The target is a Cupin type-2 domain-containing protein.

Target sequence: MNGYTTNIEEDTLENEDYRRVLYTGEHTQLVLMTLPPGEEIGLETHDEHDQFIRVEEGSAQVVLDKEEVSLGDDDIVIIPAGVEHNVTNTADETDLKLYTLYSPPEHPDGTVHETKQDEDH

Starting binder sequence: SLEEVRERLMARIIVLARKNRALRAQLRAVRESGGGGEERRRLERQYAVVMRQLRPVYAARRENKRARKAAAARQ

Predicted starting complex, target first:
């Protein structure tokens, strides 16, 4: 098959891993993320990547440099390269289900982190 | 109503997702110990049961979300 197709809503909702790389192309990487209640990605800057994030289900607070925005179901944010950011699941009881595109790829192909702690390995 | 259905589905998802997280943590611990073949298989069976319950709830949630969007578009 030339290219990649999936049902991204189904994949994102059914994902249980903190981070799971679904597809790595030359210029784009598709990644699923699930953040348990209160979890955060952590403050970081990607100097060489733009990052698109869409919330499939949940409530997120996104920090962009010093500004904050709230995202709910179906909302997106695009984080340009060089912008310091964080994403936090602000809900008390529900997971935040999102998918993201890195342009270009950020993580090794096939990366799976079952929990946030796994990303340090 | 569509909103009442949404609330019931979310309550169900919260319970099932919590069970899933606990089972995944237990499976991880057994795998890291290098033992517990029967315990691992028991946990895997329990995880499969929870997933069989969870998948149709997610499917219903997707259908409910599409219905809510369609109702909003008709406004």
């Amino acid at each position: 098959m030339n290219g990649y197709t999936t049902n991204i809503e189904e994949d994102t909702l059914e994902n249980e891993d903190y981070r799971r790389v679904l597809y790595t192309g030359e210029h784009t990487q598709l990644v699923l993320m699930t953040l348990p209640p209160g979890e955060e990605i952590g403050l970081e800057t990607h100097d060489e990547h733009d990052q698109f994030i869409r919330v499939e289900e949940g409530s997120a607070q996104v920090v962009l440099d010093k500004e904050e925005v709230s995202l709910g179901d179906d909302d997106i944010v695009i984080i340009p390269a060089g912008v310091e950011h964080n994403v936090t699941n602000t809900a008390d009881e529900t997971d935040l289900k999102l998918y993201t595109l890195y342009s270009p790829p950020e993580h090794p192909d096939g990366t799976v982190h079952e929990t946030k702690q796994d990303e340090d390995h | 109503s569509l909103e009442e259905v949404r609330e019931r589905l979310m309550a169900r998802i919260i319970v099932l997702a919590r069970k899933n997280r606990a089972l995944r943590a237990q499976l991880r611990a057994v795998r890291e110990s290098g033992g517990g073949g029967e315990e691992r298989r028991r946990l895997e069976r329990q995880y499969a049961v929870v997933m069989r319950q969870l998948r149709p709830v997610y499917a219903a949630r997707r259908e409910n979300k599409r219905a809510r969007k369609a109702a909003a578009a008709r406004q």

All structures and binding effects described here are computed predictions, not measurements.

## Mutant 1: R8E

What does reversing a charge with R8E, in the binder's first helix, do?

Result: Predicted binding is essentially unchanged, and the starting design remains the incumbent. Neither arginine nor glutamate keeps a lasting contact with the target here, which probably explains the indifference to charge.

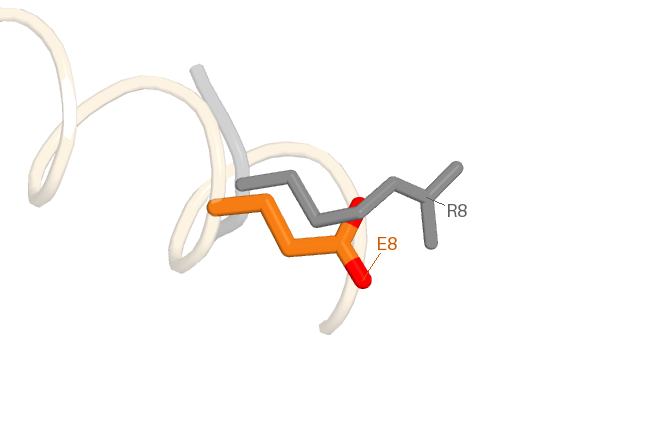
R8E, with the old side chain gray and the new one orange; target residues, blue in close-ups, are too distant to appear here. These views use one predicted model apiece and draw its polar contacts as dashes; a bond that most other predictions lack is treated as absent in the text.

## Mutant 2: A17Q

How does the binder fare when A17Q lengthens a small side chain in helix 1?

Result: The mutation is predicted to strengthen binding and is carried forward. Alanine only grazes target D95, whereas glutamine rests against it and hydrogen bonds to its backbone, so the added reach and polar tip seem useful. Elsewhere, binder R21 gains packing against target P37, and binder R62 gains a salt bridge to target E10.

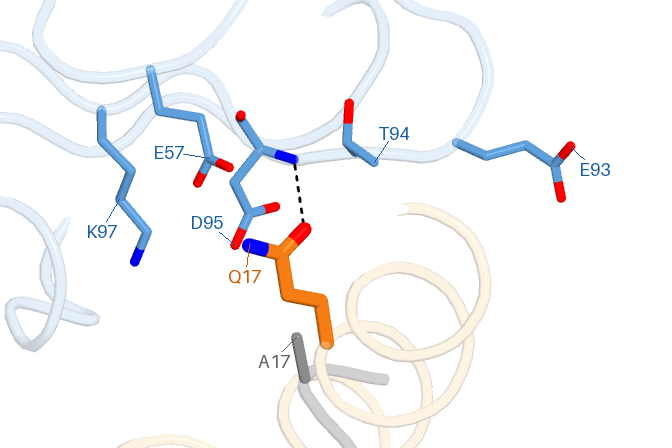
A17Q with target residues E57, E93, T94, D95 and K97.

## Mutant 3: I13Y

What follows when I13Y places an aromatic ring in helix 1?

Result: The mutant scores about level with the incumbent and is not kept. Isoleucine makes only glancing contact with target E57 and T94, while tyrosine hydrogen bonds to target D95 and K97. Binder M10 and Y58 also gain contacts, but binder Q17 loses its hold on target D95 and binder R18 its salt bridge to target E93. The gains and losses may cancel.

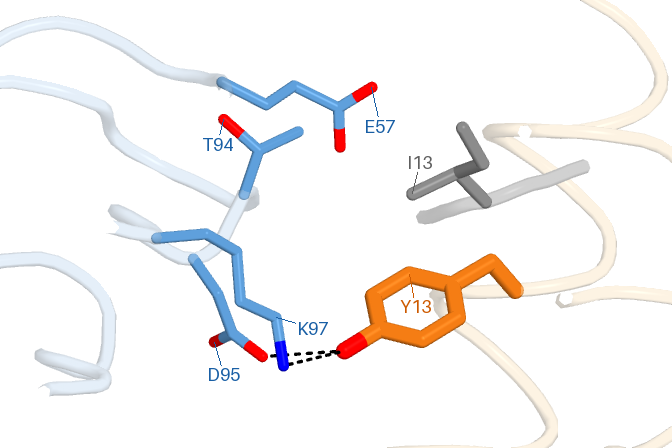
I13Y with target residues E57, T94, D95 and K97.

## Mutant 4: R21M and R62K

What happens when each helix gives up an arginine, through R21M and R62K?

Result: The pair underperforms the incumbent by a wide margin in silico and is dropped. Binder R21 lies against target P37 and forms a salt bridge with D95; uncharged methionine merely brushes target P36. Lysine at binder position 62 keeps the bridge to target E9 but loses E10 and L13, and binder R66 loses its own bridge to E9. This comparison alone cannot apportion the damage.

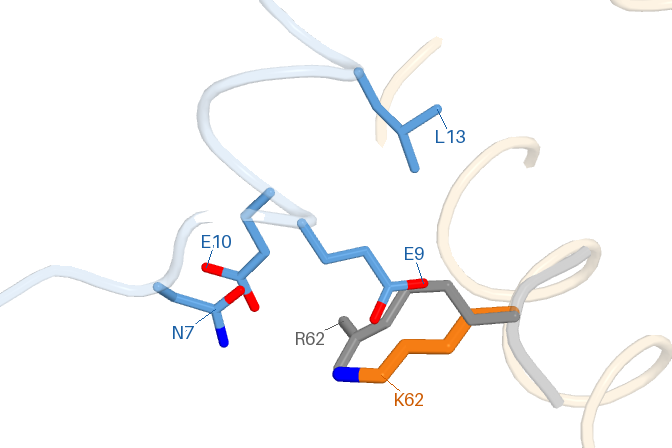
R62K with target residues N7, E9, E10 and L13.

## Mutant 5: Q17Y

How does Q17Y, exchanging an amide for a phenol in helix 1, affect the design?

Result: It is predicted to weaken binding greatly, so glutamine stays. Binder Q17 fits against target D95 and bonds to its backbone, but the mutant cannot be placed reliably on the target, leaving its contacts unknown. One possibility is that the rigid ring is too bulky for the space glutamine occupies.

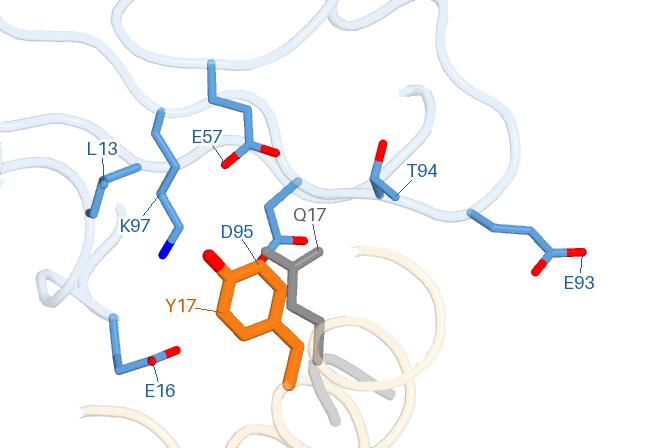
Q17Y with target residues L13, E16, E57, E93, T94, D95 and K97.

## Mutant 6: I13V and R24Y

What comes of combining I13V and R24Y, both in helix 1?

Result: The combination is computed to be highly unfavorable and is discarded. In the incumbent, binder I13 only skims target E57 and T94, while binder R24 lies against target E16, bonds to its backbone and pairs with the charge of D17. The mutant has no dependable bound arrangement. Position 24 has more to lose, but the two mutations are not separated here.

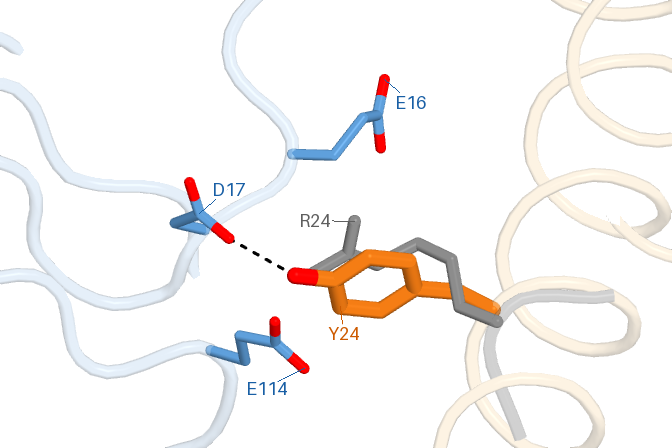
R24Y with target residues E16, D17 and E114.

## Mutant 7: R62K

What does R62K, in helix 2, do by itself?

Result: It is computed to be roughly neutral, and the incumbent stands. Lysine retains the packing and salt bridge with target E9 while giving up arginine's contacts with target E10 and L13, and binder R66 again parts from E9. Since these losses are tolerated, the large drop in mutant 4 points to R21M, alone or in combination, and plausibly to the missing bridge to target D95.

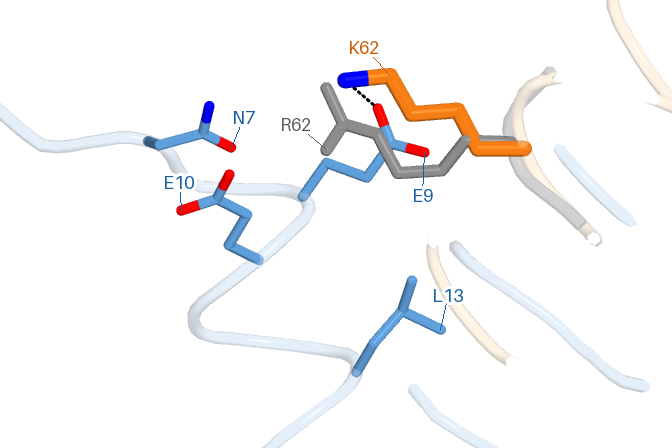
R62K beside target residues N7, E9, E10 and L13.

## Mutant 8: K65Y

How does the design respond to K65Y, farther along helix 2?

Result: This mutant scores far below the incumbent and is set aside. Binder K65 forms salt bridges with target E56 and D74, despite the nearby positive charge of target R54. With tyrosine, no trustworthy placement of the binder emerges. A flexible, positive side chain presumably suits this mostly acidic patch better than a neutral ring.

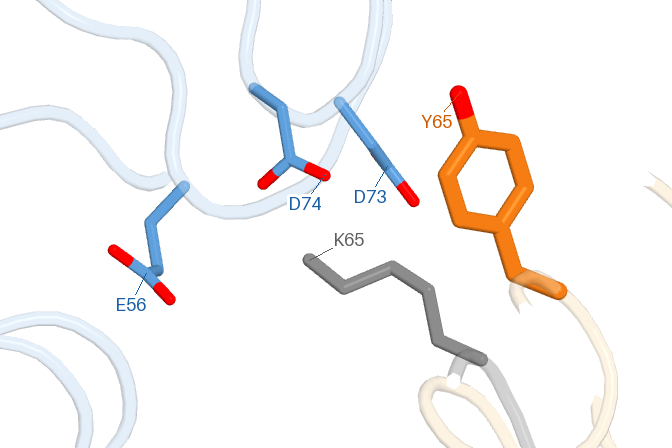
K65Y with target residues E56, D73 and D74.

## Mutant 9: M51R

What is the effect of adding a positive charge to helix 2 with M51R?

Result: The mutant outperforms the incumbent in silico and takes its place. Methionine simply leans on target E16. Arginine preserves that packing, adds a salt bridge to E16 and hydrogen bonds to the backbone of target E14. The likely advantage is a similarly long side chain whose tip now complements its acidic neighbor.

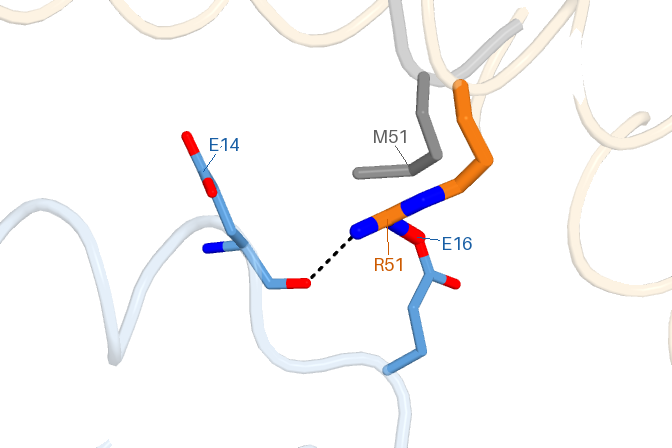
M51R with target residues E14 and E16.

## Mutant 10: M10Q and Q17T

What do M10Q and Q17T do together in helix 1?

Result: They are predicted to weaken binding, and neither is retained. Binder Q10 settles against target T94, which methionine only grazes, but T17 loses glutamine's backbone hydrogen bond to target D95. Binder R21 also leaves target P37, and the salt bridge to target E114 passes from binder R31 to R24. Threonine may be too short for position 17, although M10Q could share the responsibility.

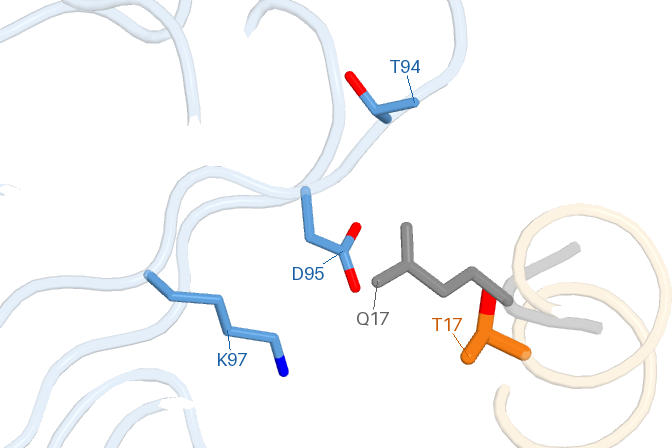
Q17T with target residues T94, D95 and K97.

## Mutant 11: Y47H

How does a smaller ring in helix 2, introduced by Y47H, compare?

Result: The mutation is computed to be favorable and joins the incumbent. Tyrosine hardly meets target E16, whereas histidine hydrogen bonds to it, perhaps because a ring nitrogen is better placed than the tyrosine hydroxyl. Binder R24 also gains a hydrogen bond to the backbone of target E114, and binder R62 a salt bridge to target E9.

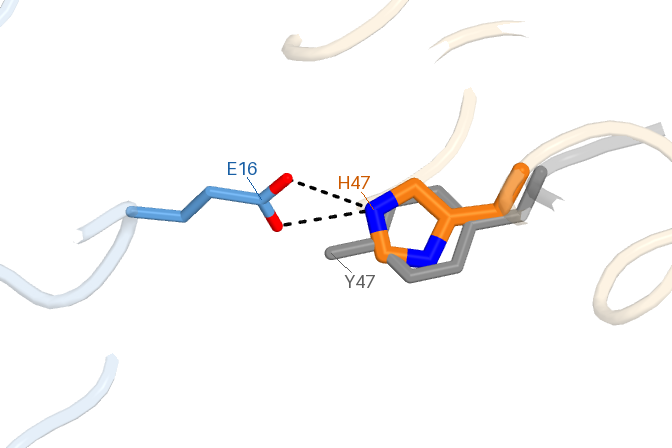
Y47H with target residue E16.

## Mutant 12: R8E

Does R8E in helix 1 behave any differently on the present incumbent?

Result: Once more there is no appreciable change in predicted binding, and arginine stays. Neither side chain engages the target steadily, consistent with a position outside the interface.

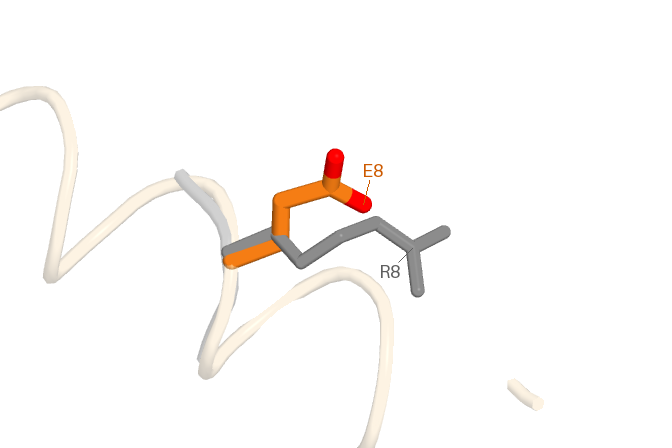
R8E, with no target residue near enough to be drawn.

## Mutant 13: R51E and R55H

What happens when R51E and R55H replace arginines one turn apart in helix 2?

Result: The pair is predicted to weaken binding sharply and is rejected. Binder E51 sets a negative charge beside target E16, where arginine makes a salt bridge, and binder H55 loses arginine's bridge to target E14. The binder shifts, its Q17 leaving target D95 for L13, E16 and K97. Repulsion and lost attraction probably contribute, though neither mutation is tested alone.

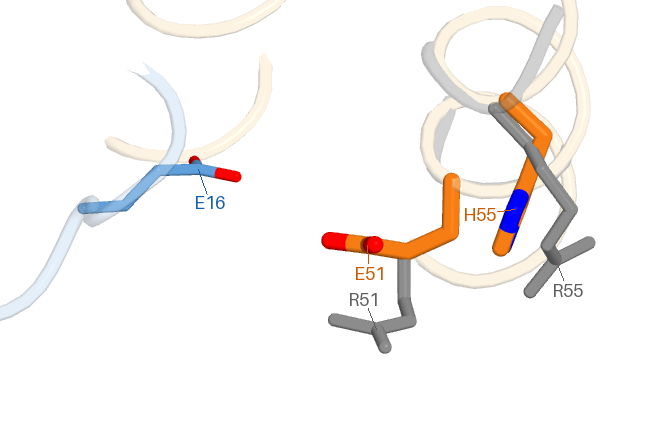
R51E and R55H with target residue E16, the old binder laid onto the new pose.

## Mutant 14: K69E

What does the charge reversal K69E do near the end of helix 2?

Result: The mutant scores about the same as the incumbent, which is retained. A salt bridge to target D74 gives way to two negative charges close together. That would ordinarily look costly, so the contacts do not explain the outcome.

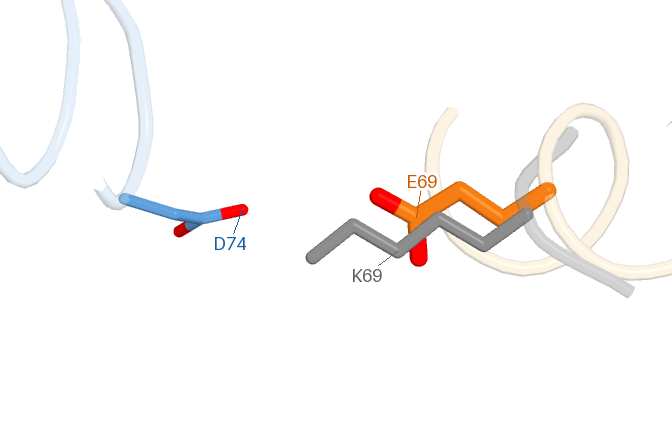
K69E with target residue D74.

## Mutant 15: K69A

And what if K69A trims the same side chain to a methyl group?

Result: Computed binding again holds steady, and the mutation is not adopted. Alanine gives up the bridge to target D74 and makes no lasting contact in its place. Together with K69E, this suggests that the bridge contributes little, as is often true of ion pairs exposed to water.

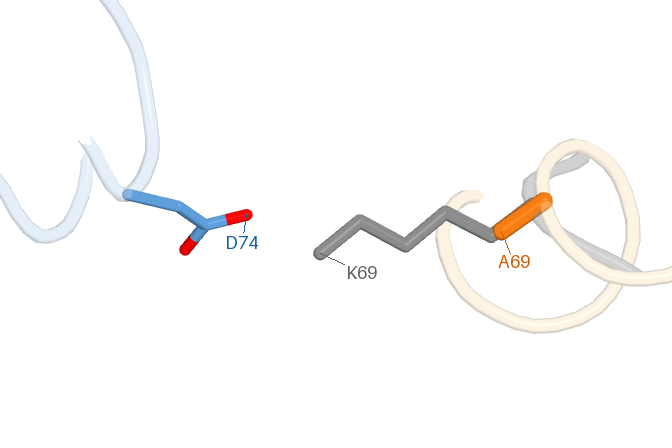
K69A with target residue D74.

## Mutant 16: R28N

How does R28N, bringing a short neutral amide to helix 1, fare?

Result: It underperforms in silico, so arginine remains. Binder R28 forms salt bridges with target E114 and D118, while asparagine only just reaches target E114 and T115. Length, positive charge or both appear to matter for engaging these acids.

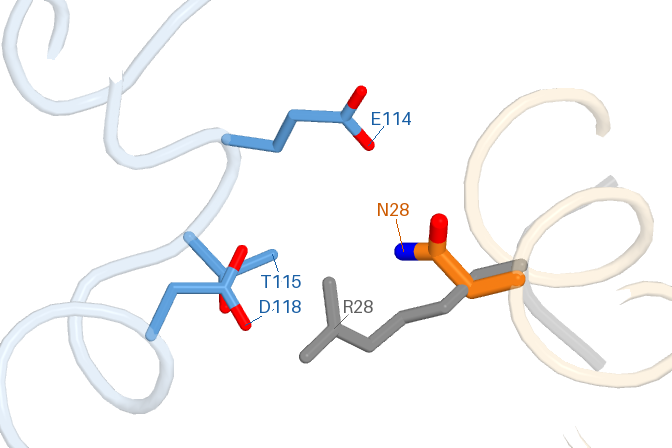
R28N with target residues E114, T115 and D118.

## Mutant 17: I14K

What follows when I14K turns a hydrophobic residue of helix 1 into a charged one?

Result: The mutant is on a par with the incumbent in silico and is not carried forward. Lysine keeps isoleucine's packing against target E93 and T94 and adds a salt bridge to E93, whose backbone also gains a hydrogen bond from binder R21. The cost of ordering lysine and stripping water from it may offset these additions.

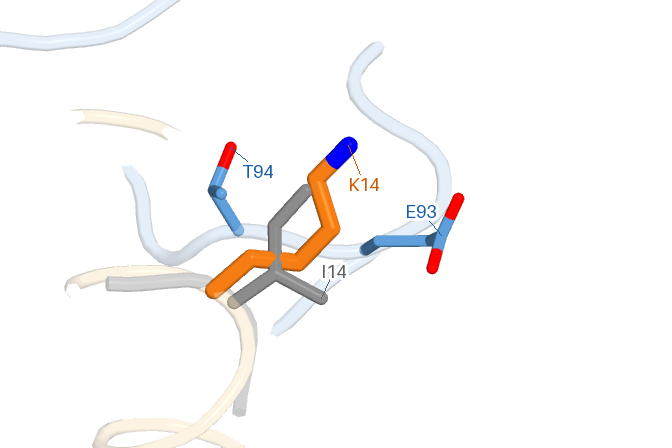
I14K with target residues E93 and T94.

## Mutant 18: R24Y

What does R24Y do in helix 1 without an accompanying mutation?

Result: It is computed to be strongly unfavorable, and the incumbent stands. Tyrosine lies against target E16 and E114 and hydrogen bonds to D17. However, it lacks arginine's salt bridges to target E16 and D17 and its bonds to the backbones of E16 and E114. Binder R28 also trades its bridge to target E114 for a hydrogen bond to T115. Neutral contacts seem a poor substitute here, and R24Y could be enough to explain mutant 6.

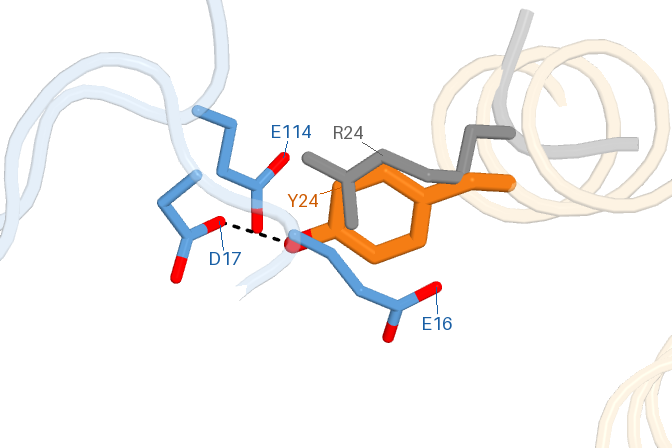
R24Y beside target residues E16, D17 and E114.

## Mutant 19: L23I and R62M

What comes of pairing L23I in helix 1 with R62M in helix 2?

Result: The mutant scores above the incumbent, and both mutations are kept. Binder position 23 has no lasting target contact with either side chain. At position 62, methionine gives up salt bridges to target E9 and E10 and nestles against E9, E10 and L13. Binder Y58 gains packing with target E14, while binder K65 comes near the like charge of target R54. Better packing is a plausible cause, but a contribution from L23I cannot be excluded.

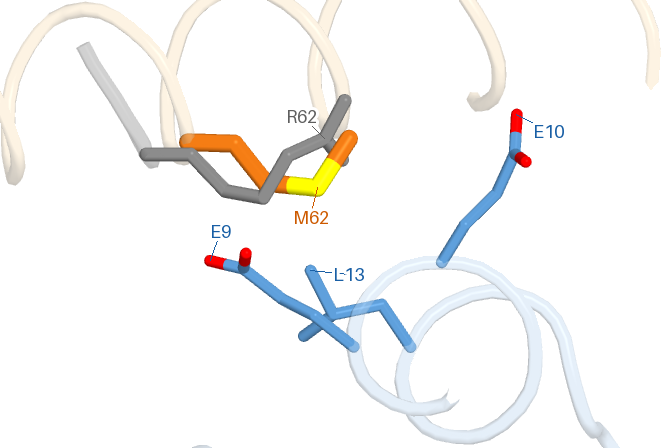
R62M with target residues E9, E10 and L13.

## The resulting design

The best design overall is mutant 19, which carries A17Q, L23I, Y47H, M51R and R62M. It scores far above the starting design in silico, and its interface is predicted with confidence.

Final binder sequence: SLEEVRERLMARIIVLQRKNRAIRAQLRAVRESGGGGEERRRLERQHAVVRRQLRPVYAARMENKRARKAAAARQ

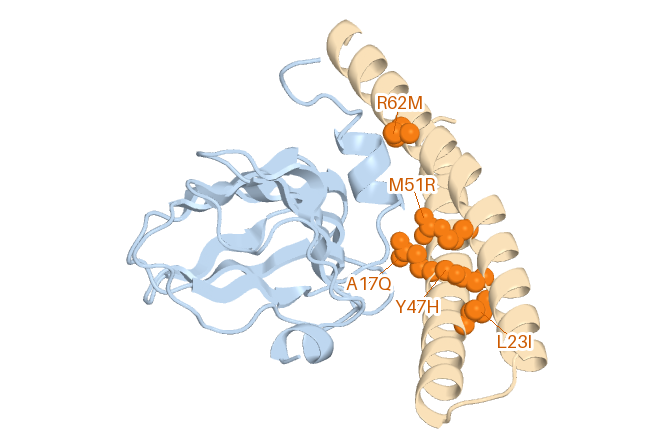
The whole final complex, with the target pale blue, the binder pale orange and the side chains that differ from the start as orange spheres.

## What does this target want from a binder?

The predictions favor long, positive side chains and hydrogen bond donors placed against a largely acidic surface. On binder helix 1, the clearest cases are R24, facing target E16 and D17, and R28, facing target D118. Binder R21, opposite target D95, has less direct support. Position 17 does best with glutamine, which reaches the backbone of target D95.

On helix 2, the predictions favor H47 and R51 around target E16, and K65 beside target D74. Binder R55 bridges to target E14, though its importance is not isolated. Near target L13, binder Y58 and M62 supply packing, and position 62 appears not to need a charge, at least alongside L23I.

The changes to avoid are tyrosine at binder positions 17, 24 or 65, asparagine at 28, and the combination of an acid at 51 with histidine at 55. The substitutions tried singly at 8, 13, 14 and 69 make little predicted difference. A salt bridge can be added at 14 or removed at 69 with no clear effect, so the predicted value of a charge depends on where it sits.